Q: A tyrosine on a helix of bacterial single-stranded DNA-binding protein lies in the site facing this antibody Fv. How does the starting design meet it and its neighbours?

Target sequence: MSRGLNKVQIIGHLGKDPEMRYTPSGKPVTTFTVAVSRTWNNAEGEKRSETEWFNVVTWGNLAEICKQYLVKGKQVYIEGHLKTRSWDDKEKEGVKHYRVEIVANEMMMLGDRRDSNNQTHEAETSSADALNTAVEDDFPF

Starting design: VH: QVQLVQSGAEVKKPGASVKVSCKAFGYTFTGYFIHWVRQAPGQGLEWVGWIDPYNGKTRYAQKFQGRVTMTRDTSISTAYMELSRLRSDDTAVYYCARSRIGLAGRLDSWGQGTMVTVSS VL: DIQMTQSPSSVSASVGDRVTIACQASQYIDNKLNWYQQRPGKAPQLLIYAASNLHSGVPSRFSGSGSGTDFTLTINSLQPEDFATYYCQQSFFLPLTFGGGTKLEIK

Backbone model:
Amino acid sequence: MSRGLNKVQIIGHLGKDPEMRYTPSGKPVTTFTVAVSRTWNNAEGEKRSETEWFNVVTWGNLAEICKQYLVKGKQVYIEGHLKTRSWDDKEKEGVKHYRVEIVANEMMMLGDRRDSNNQTHEAETSSADALNTAVEDDFPF
Amino acid sequence: QVQLVQSGAEVKKPGASVKVSCKAFGYTFTGYFIHWVRQAPGQGLEWVGWIDPYNGKTRYAQKFQGRVTMTRDTSISTAYMELSRLRSDDTAVYYCARSRIGLAGRLDSWGQGTMVTVSS
Amino acid sequence: DIQMTQSPSSVSASVGDRVTIACQASQYIDNKLNWYQQRPGKAPQLLIYAASNLHSGVPSRFSGSGSGTDFTLTINSLQPEDFATYYCQQSFFLPLTFGGGTKLEIK
């Protein structure tokens, strides 16, 4: 039987403070978004940039650590795998919604740990939030 | 090279306290949790708790809550575990071990252990 | 708390043998399982992390597999220095918990 590979590695900045919840069975889960920007020159030599937003989900011990140590704007390395989550629309029968999440296996804080106690990086994450949050990011369960 | 060096063996009477030290070498001390794990003679391993040396925050296993205090001195890269109101079933080898904060619970380096004997 | 059950509690084997040790978690722990080797009179040493990854410097005769609740440590072509006690440990939830250990003895 063949096996696939589902691995993701990103480095970026948190878009908002992590949110921690508990499942009915008491298992902690922490979610946050990570903005990853890239810059390149197009064929005409003009600088271009693009920001991709990732939904990160962490479970258990890692969830507690992420909630405790991460804040909006913090730079992080995240390694994990992709999972597509779906759910039925509350109002419209037969309509499904989809959300791709990174289920994190590892987290590494980058930069100065002092930044986790400071309220920095709002401008960078705010513009990315406006671009990416219209529909998909406002419906955590 | 990464090394954790612990204080020497202790013999204590029931009701006393013991404080074990763990000095870190060869890495950035404040970048890793320090865990304490004990092993009674002939028995398995039991997690006592951890401390984040950067900010001093701790988590203790419920069994030890109220009797254990973990501290550190970052100026000498040393972590401490103090266990109070000792009883005979606290007789064990106490290990310190480290884990990277974002990989918490992966104990990638261990001290040599400190034997604590509690006897009348 | 998550209970970790190892089997067998002891194994007798000869140099060159293949040995398999099982570890079962009382709850789902994803791949958040580590294996440790403890030689007599020594501290434990990390062998395998995240169920299947060898720690730096660990010989390739060691391998790990499993996810969810059922995990296996395999030692191929047993060497004299492999006679030790082996512990599994989950890191998914606090408190961290260890299996009861498997003592590997020379036959």
């Amino acid at each position: 039987m063949s096996r696939g590979l589902n691995k993701v590695q990103i480095i970026g900045h948190l878009g908002k403070d992590p949110e921690m919840r508990y499942t009915p069975s008491g298992k902690p889960v922490t979610t946050f978004t990570v903005a990853v920007s890239r810059t390149w020159n197009n064929a005409e030599g003009e600088k271009r940039s693009e920001t991709e937003w990732f939904n990160v989900v962490t479970w258990g011990n890692l969830a507690e650590i992420c909630k405790q140590y991460l804040v909006k704007g913090k730079q992080v390395y995240i390694e994990g795998h992709l999972k597509t989550r779906s759910w039925d629309d509350k109002e419209k029968e037969g309509v499904k919604h989809y959300r791709v999440e990174i289920v994190a296996n590892e987290m590494m804080m980058l930069g100065d740990r002092r930044d986790s106690n400071n309220q920095t990086h709002e401008a960078e994450t705010s513009s990315a939030d406006a671009l990416n949050t219209a529909v998909e990011d406002d419906f955590p369960f | 090279q990464v090394q954790l060096v612990q204080s020497g063996a202790e013999v204590k009477k029931p009701g006393a306290s013991v404080k074990v030290s763990c000095k870190a070498f060869g890495y950035t001390f404040t970048g890793y949790f320090i865990h304490w794990v004990r092993q009674a003679p002939g028995q398995g391993l039991e997690w006592v708790g951890w401390i984040d040396p950067y900010n001093g925050k701790t988590r203790y296993a419920q069994k030890f809550q109220g009797r254990v205090t973990m501290t550190r001195d970052t100026s000498i890269s040393t972590a401490y575990m103090e266990l109070s109101r000792l009883r005979s079933d606290d007789t064990a080898v106490y290990y310190c071990a480290r884990s990277r904060i974002g990989l918490a619970g992966r104990l990638d380096s261990w001290g040599q252990g400190t034997m604590v004997t509690v006897s009348s | 708390d998550i209970q970790m059950t190892q089997s067998p509690s002891s194994v007798s084997a000869s140099v060159g043998d293949r040995v398999t040790i099982a570890c079962q978690a009382s709850q789902y722990i994803d791949n958040k399982l580590n294996w440790y080797q403890q030689r007599p009179g020594k501290a434990p040493q990390l062998l395998i992390y995240a169920a299947s990854n060898l720690h730096s410097g660990v010989p390739s005769r060691f391998s790990g597999s499993g996810s969810g609740t059922d995990f296996t440590l395999t030692i191929n072509s047993l060497q004299p220095e492999d006679f030790a006690t082996y512990y599994c440990q989950q890191s998914f939830f606090l408190p961290l918990t260890f299996g009861g250990g498997t003592k590997l003895e020379i036959k």

A: Structures and outcomes here are computed rather than measured, with each effect drawn from comparing predicted interfaces. Numbering is sequential along each chain; binder residues carry VH or VL, and all others are the target's.

That tyrosine, Tyr69, rests against VH Phe33 and hydrogen-bonds to VH Asp52. CDR-H3 reaches the strand around Glu106, while CDR-L3 meets Trp59, Gly60 and Asn61.

Q: What does the first trial, VH p.Gly102Ile/p.Ala104Ile, do?

A: Predicted affinity falls sharply. In CDR-H3, VH Gly102 originally grazes Leu62, Glu106 and Met107, while VH Ala104 touches Ile65 and hydrogen-bonds through its backbone to Asn61. The variant cannot be placed reliably. Branched side chains may crowd the loop, though neither mutation can be blamed alone.

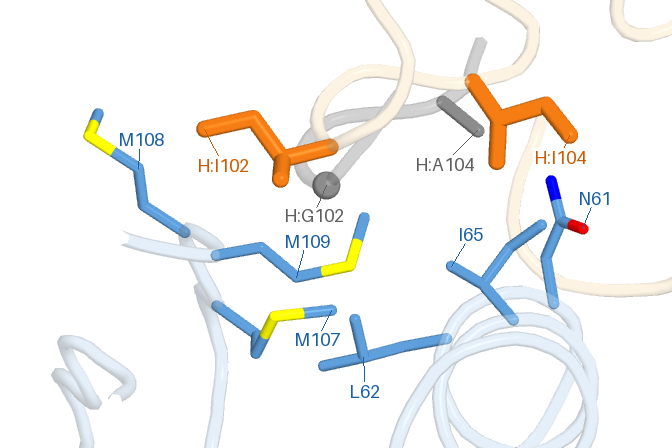
VH p.Gly102Ile/p.Ala104Ile, with old side chains gray, new ones orange and target residues, including Asn61, Ile65 and Met107, blue. Only one of the repeated predictions is pictured each time, with dashes for its possible hydrogen bonds; only those that persist from model to model count as bonds in the text.

Q: And VH p.Phe33Met/p.Ile101Tyr with VL p.Phe92Leu?

A: These mutations are expected to hurt greatly. Beforehand, VH Phe33 lies against Ile65 and Tyr69, VH Ile101 against Met109, and VL Phe92 against Trp59. Afterwards no dependable arrangement emerges, so contacts cannot show which change is responsible.

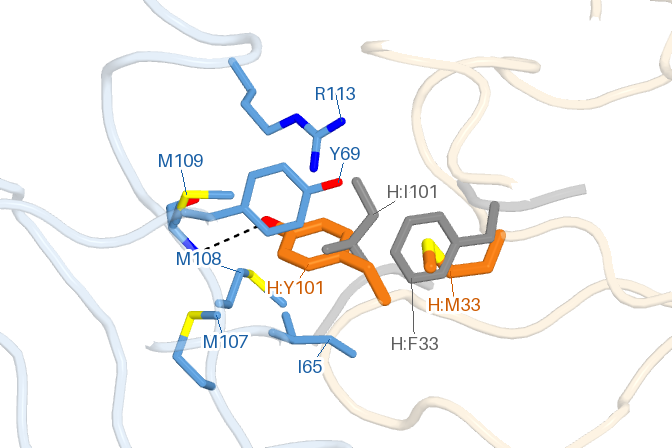
VH p.Phe33Met/p.Ile101Tyr near target Ile65, Tyr69 and Met109.

Q: What about VH p.Arg59Lys in CDR-H2?

A: Predicted affinity is about the same. Lysine keeps the salt bridge to Glu64, suggesting that either positive side chain serves, although VH Arg106 loses its bridge to Glu106. Arginine stays.

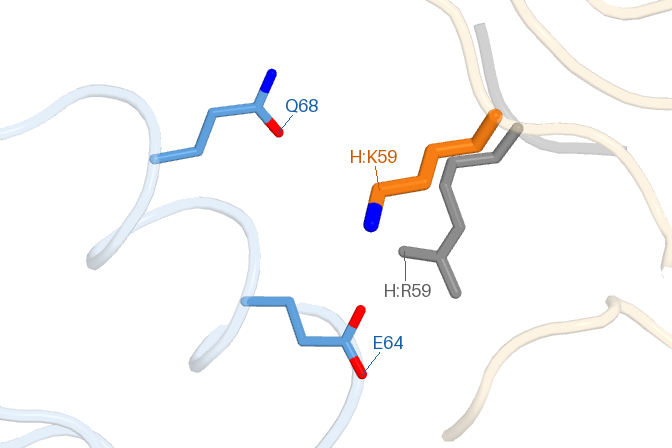
VH p.Arg59Lys beside target Glu64 and Gln68.

Q: How does VL p.Tyr28Phe fare?

A: The predicted effect is neutral. This CDR-L1 tyrosine has no lasting target contact, whereas phenylalanine, lacking the hydroxyl, meets Phe141. Meanwhile VH Tyr54 leaves Arg113 and VH Arg100 leaves Met108, perhaps cancelling the gain. The mutation is dropped.

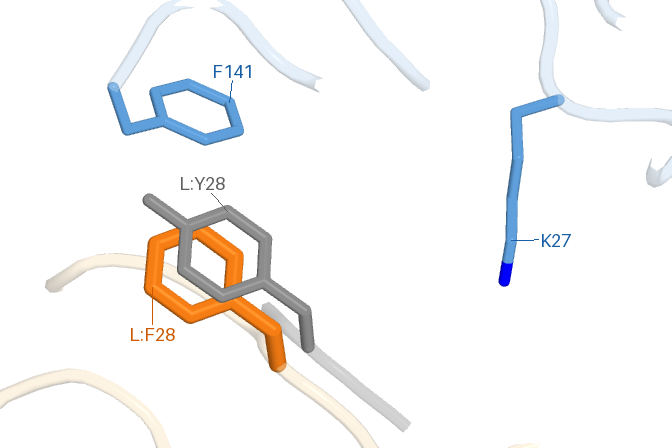
VL p.Tyr28Phe with target Lys27 and Phe141.

Q: And VL p.Phe92Ile in CDR-L3?

A: Predicted affinity hardly moves. Isoleucine trades packing against Trp59 for Phe141 and retains the backbone hydrogen bond with Asn61, which needs no aromatic ring. Elsewhere, contact with Tyr69 grows while packing against Met108 and Pro28 is lost. The start remains the best design so far.

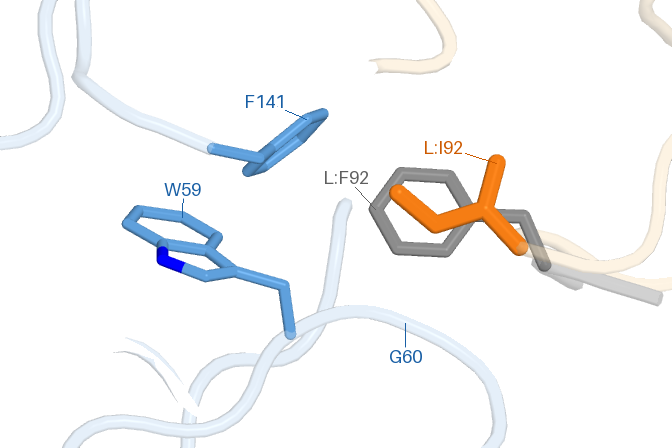
VL p.Phe92Ile near target Trp59, Gly60 and Phe141.

Q: What happens with VL p.Asp30Met?

A: Predicted affinity rises, making this the best design so far. The CDR-L1 aspartate only brushes Asn105; methionine lightly touches His81, Val103 and Ala104 as well. A flexible, uncharged side chain may suit this partly nonpolar patch. VL Lys32 also shifts its hydrogen bond to the backbone of Asn105, and VH Ile101 gains Tyr69, though VL Phe93 loses Pro28.

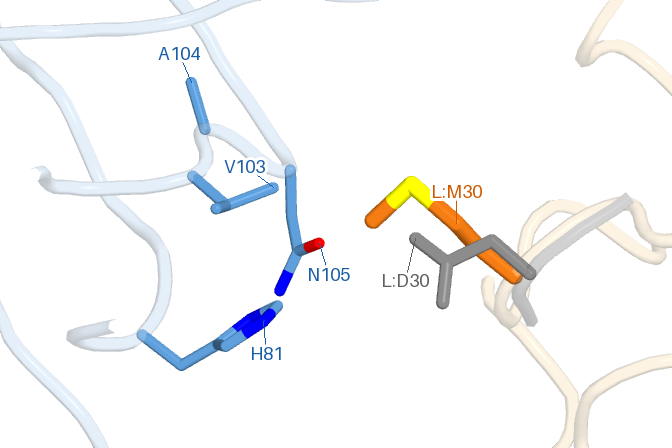
VL p.Asp30Met beside target His81, Val103, Ala104 and Asn105.

Q: What comes of VH p.Gly31Arg/p.Leu103Ser/p.Ala104Ser?

A: The modelled interface improves, and all three are carried forward. In CDR-H1, VH Arg31 hydrogen-bonds to the backbone of Gly111, where glycine has no steady partner. VH Ser103 gives up leucine's packing against Glu106, and VH Ser104 hydrogen-bonds to Asn61 in place of alanine's backbone bond.

Nearby, VH Arg100 gains a salt bridge to Glu106 and a hydrogen bond to the backbone of Met107. Removing leucine may let it approach, but no mutation here is isolated.

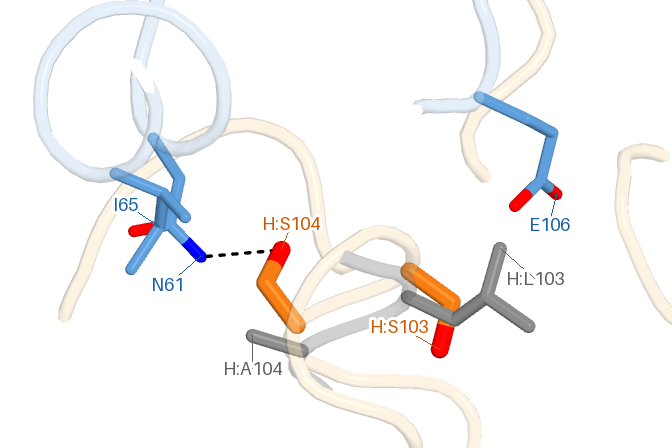
VH p.Leu103Ser/p.Ala104Ser with target Asn61, Ile65 and Glu106.

Q: How about VL p.Phe93Glu?

A: It leaves predicted affinity roughly level and is not kept. The CDR-L3 ring covers Pro28 and Gly60, whereas glutamate merely skims Asn61, and VH Tyr54 loses Arg114. The contacts do not explain why these losses cost so little.

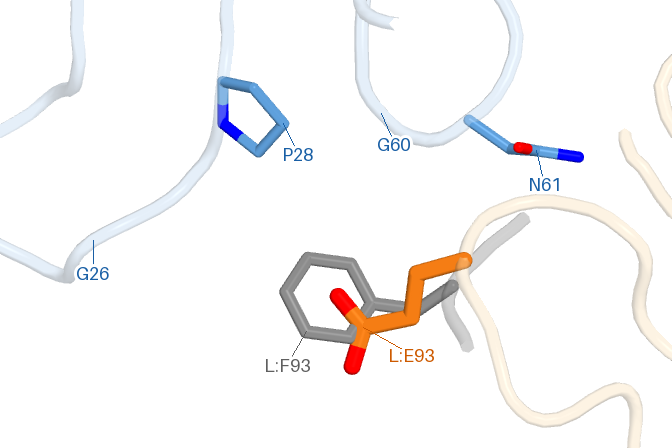
VL p.Phe93Glu near target Pro28, Gly60 and Asn61.

Q: And VH p.Asp52Met in CDR-H2?

A: The predicted effect is negative, so aspartate stays. Methionine still touches Tyr69 but loses the hydrogen bond to it and the salt bridge to Arg113. VH Thr30 and VH Tyr54 also lose contacts with Arg113, and the latter with Arg114. The carboxylate seems to organize this polar corner in a way that packing cannot.

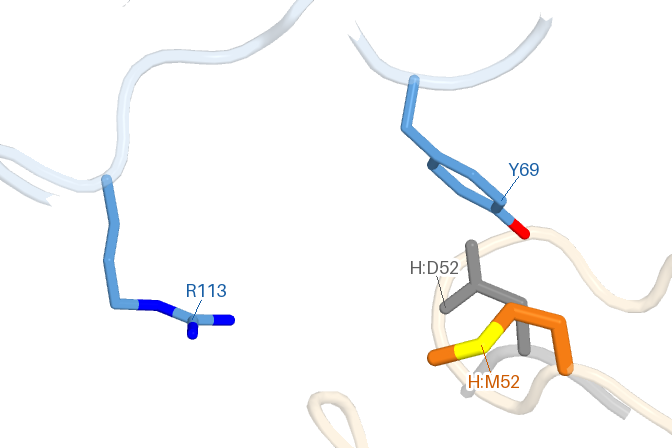
VH p.Asp52Met beside target Tyr69 and Arg113.

Q: What does VH p.Asp52Met/p.Tyr54Leu/p.Asn55Trp do?

A: Predicted affinity is far lower. Besides that carboxylate, it removes the VH Tyr54 ring lying against Arg113 and Arg114, and adds bulk where VH Asn55 grazes Tyr69 and Arg113. No trustworthy placement results, so the new contacts are unknown. The set is discarded.

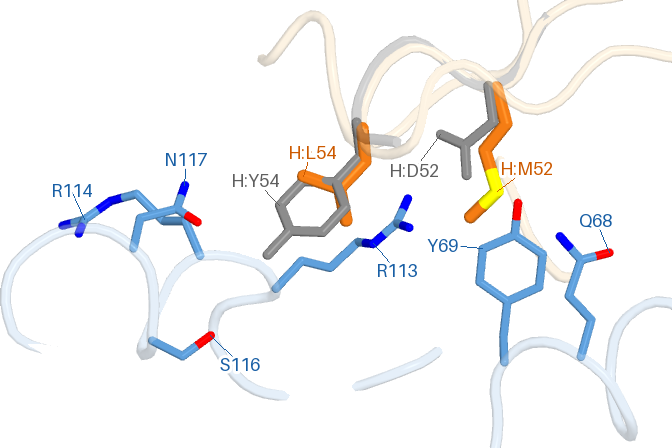
VH p.Asp52Met/p.Tyr54Leu, laid onto the earlier design's pose, near target Tyr69, Arg113 and Arg114.

Q: What about VH p.Arg31Gln?

A: Little changes in predicted affinity. The hydrogen bond to Gly111 gives way to packing against Arg113, and VL Phe93 picks up Lys27. That bond therefore looks replaceable, although arginine is retained.

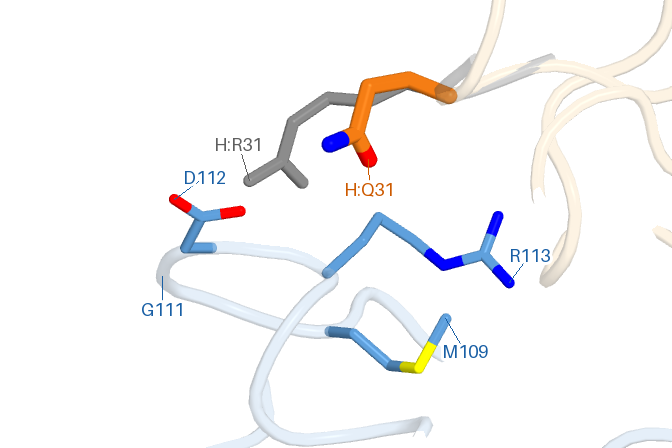
VH p.Arg31Gln with target Gly111, Asp112 and Arg113.

Q: And VH p.Arg31Tyr/p.Gly102Tyr with VL p.Ser91Met?

A: The modelled interface deteriorates, and none is kept. VH Tyr31 meets Arg114 instead of bonding to Gly111, while VL Met91, like serine, scarcely reaches Asn61. VH Tyr102 presses against Met107 and Met108, but VH Arg100 loses its hold on Glu106, Met107 and Met108. The ring replacing glycine may displace that arginine, though the trial cannot separate the mutations.

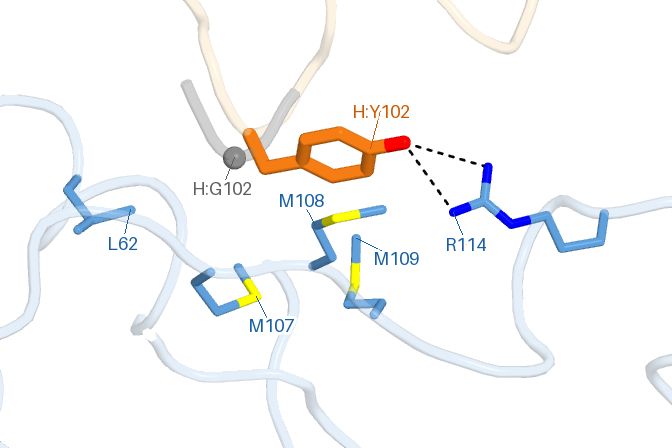
VH p.Gly102Tyr near target Leu62, Met107, Met108 and Met109.

Q: How does VL p.Asn31Ile/p.Lys32Asn fare?

A: The pair is expected to help and joins the best design so far. VL Ile31 settles against Asn105, which asparagine only brushes, while VL Asn32 loses lysine's hydrogen bond and finds no stable partner. VL Met30 now rests on Val103, and VL Phe93 exchanges Pro28 for Lys27. Closer CDR-L1 packing plausibly outweighs the lost bond, but neither mutation earns the credit alone.

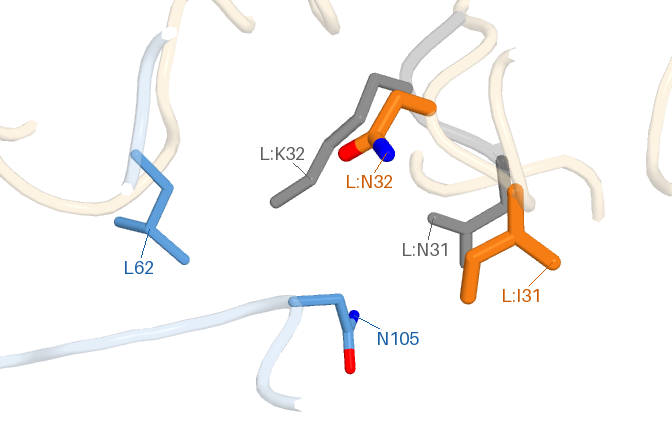
VL p.Asn31Ile/p.Lys32Asn with target Leu62 and Asn105.

Q: What happens with VH p.Arg59Thr/p.Gly102Leu?

A: Predicted affinity falls steeply, and the pair is dropped. Threonine loses the Glu64 salt bridge. Leucine contacts Met107, Met108 and Met109, but the backbone hydrogen bond that VH Gly102 now makes with Met107 disappears. Added packing, including at Trp59 and Pro28, apparently cannot replace these polar links; which loss matters more is unresolved.

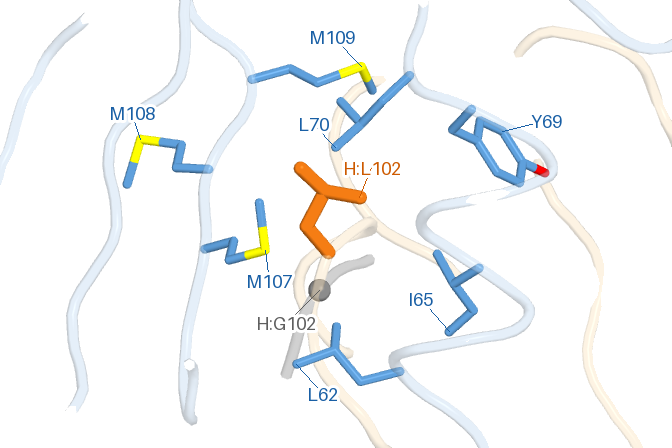
VH p.Gly102Leu among target Ile65, Tyr69, Met107, Met108 and Met109.

Q: And VH p.Asp52Trp?

A: The predicted effect is strongly negative. Tryptophan touches Tyr69 without aspartate's hydrogen bond, while VH Phe33 loses Tyr69 and VH Tyr54 loses Arg113. As with methionine, the missing bond probably matters, and the greater bulk may push neighbours aside.

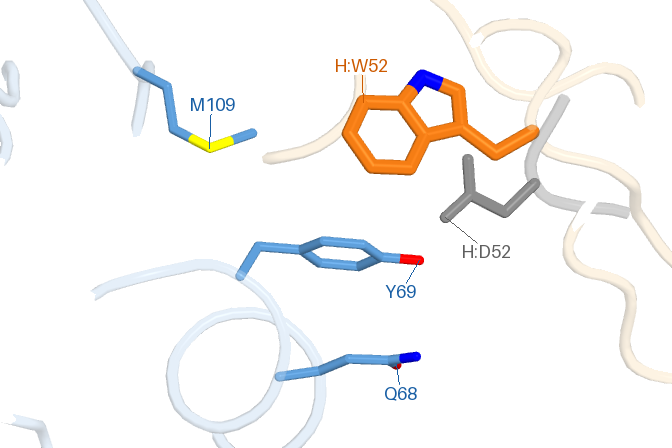
VH p.Asp52Trp beside target Gln68, Tyr69 and Met109.

Q: Which design is best overall?

A: It carries VH p.Gly31Arg/p.Leu103Ser/p.Ala104Ser and VL p.Asp30Met/p.Asn31Ile/p.Lys32Asn. Its predicted affinity is far higher than the start's, with moderate confidence in the modelled interface.

Final design: VH: QVQLVQSGAEVKKPGASVKVSCKAFGYTFTRYFIHWVRQAPGQGLEWVGWIDPYNGKTRYAQKFQGRVTMTRDTSISTAYMELSRLRSDDTAVYYCARSRIGSSGRLDSWGQGTMVTVSS VL: DIQMTQSPSSVSASVGDRVTIACQASQYIMINLNWYQQRPGKAPQLLIYAASNLHSGVPSRFSGSGSGTDFTLTINSLQPEDFATYYCQQSFFLPLTFGGGTKLEIK

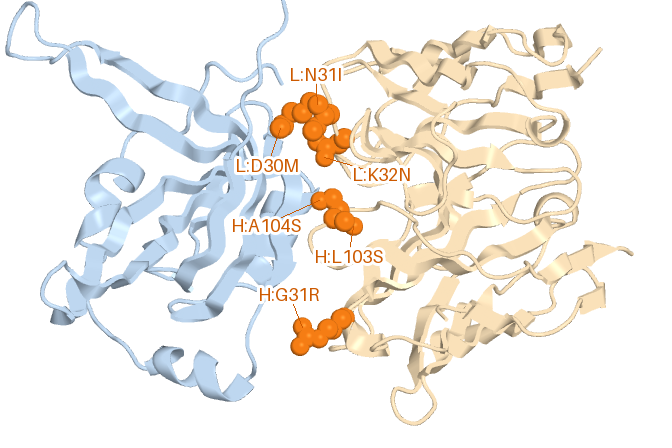
The final complex, with the target pale blue, the binder pale orange and side chains that differ from the start as orange spheres.

Q: What does this target want from a binder?

A: Along the helix, the predictions favor aspartate at VH 52, hydrogen-bonded to Tyr69 and accompanied by the rings of VH Phe33 and VH Trp50 against Ile65. Either arginine or lysine at VH 59 pairs with Glu64.

Along the strand, they favor VH Arg100 and VH Arg106 facing Glu106, small residues at VH 102 to 104, and nonpolar side chains at VL 30 and 31 against Val103 and Asn105. CDR-L3 holds Asn61 through the backbone of VL 92, and tolerates isoleucine there or glutamate at VL 93.

They disfavor exchanging polar links for bulk. Avoid large hydrophobic residues at VH 52, and be wary of enlarging VH Gly102: every variant that does so has lower predicted affinity, though each also carries other mutations.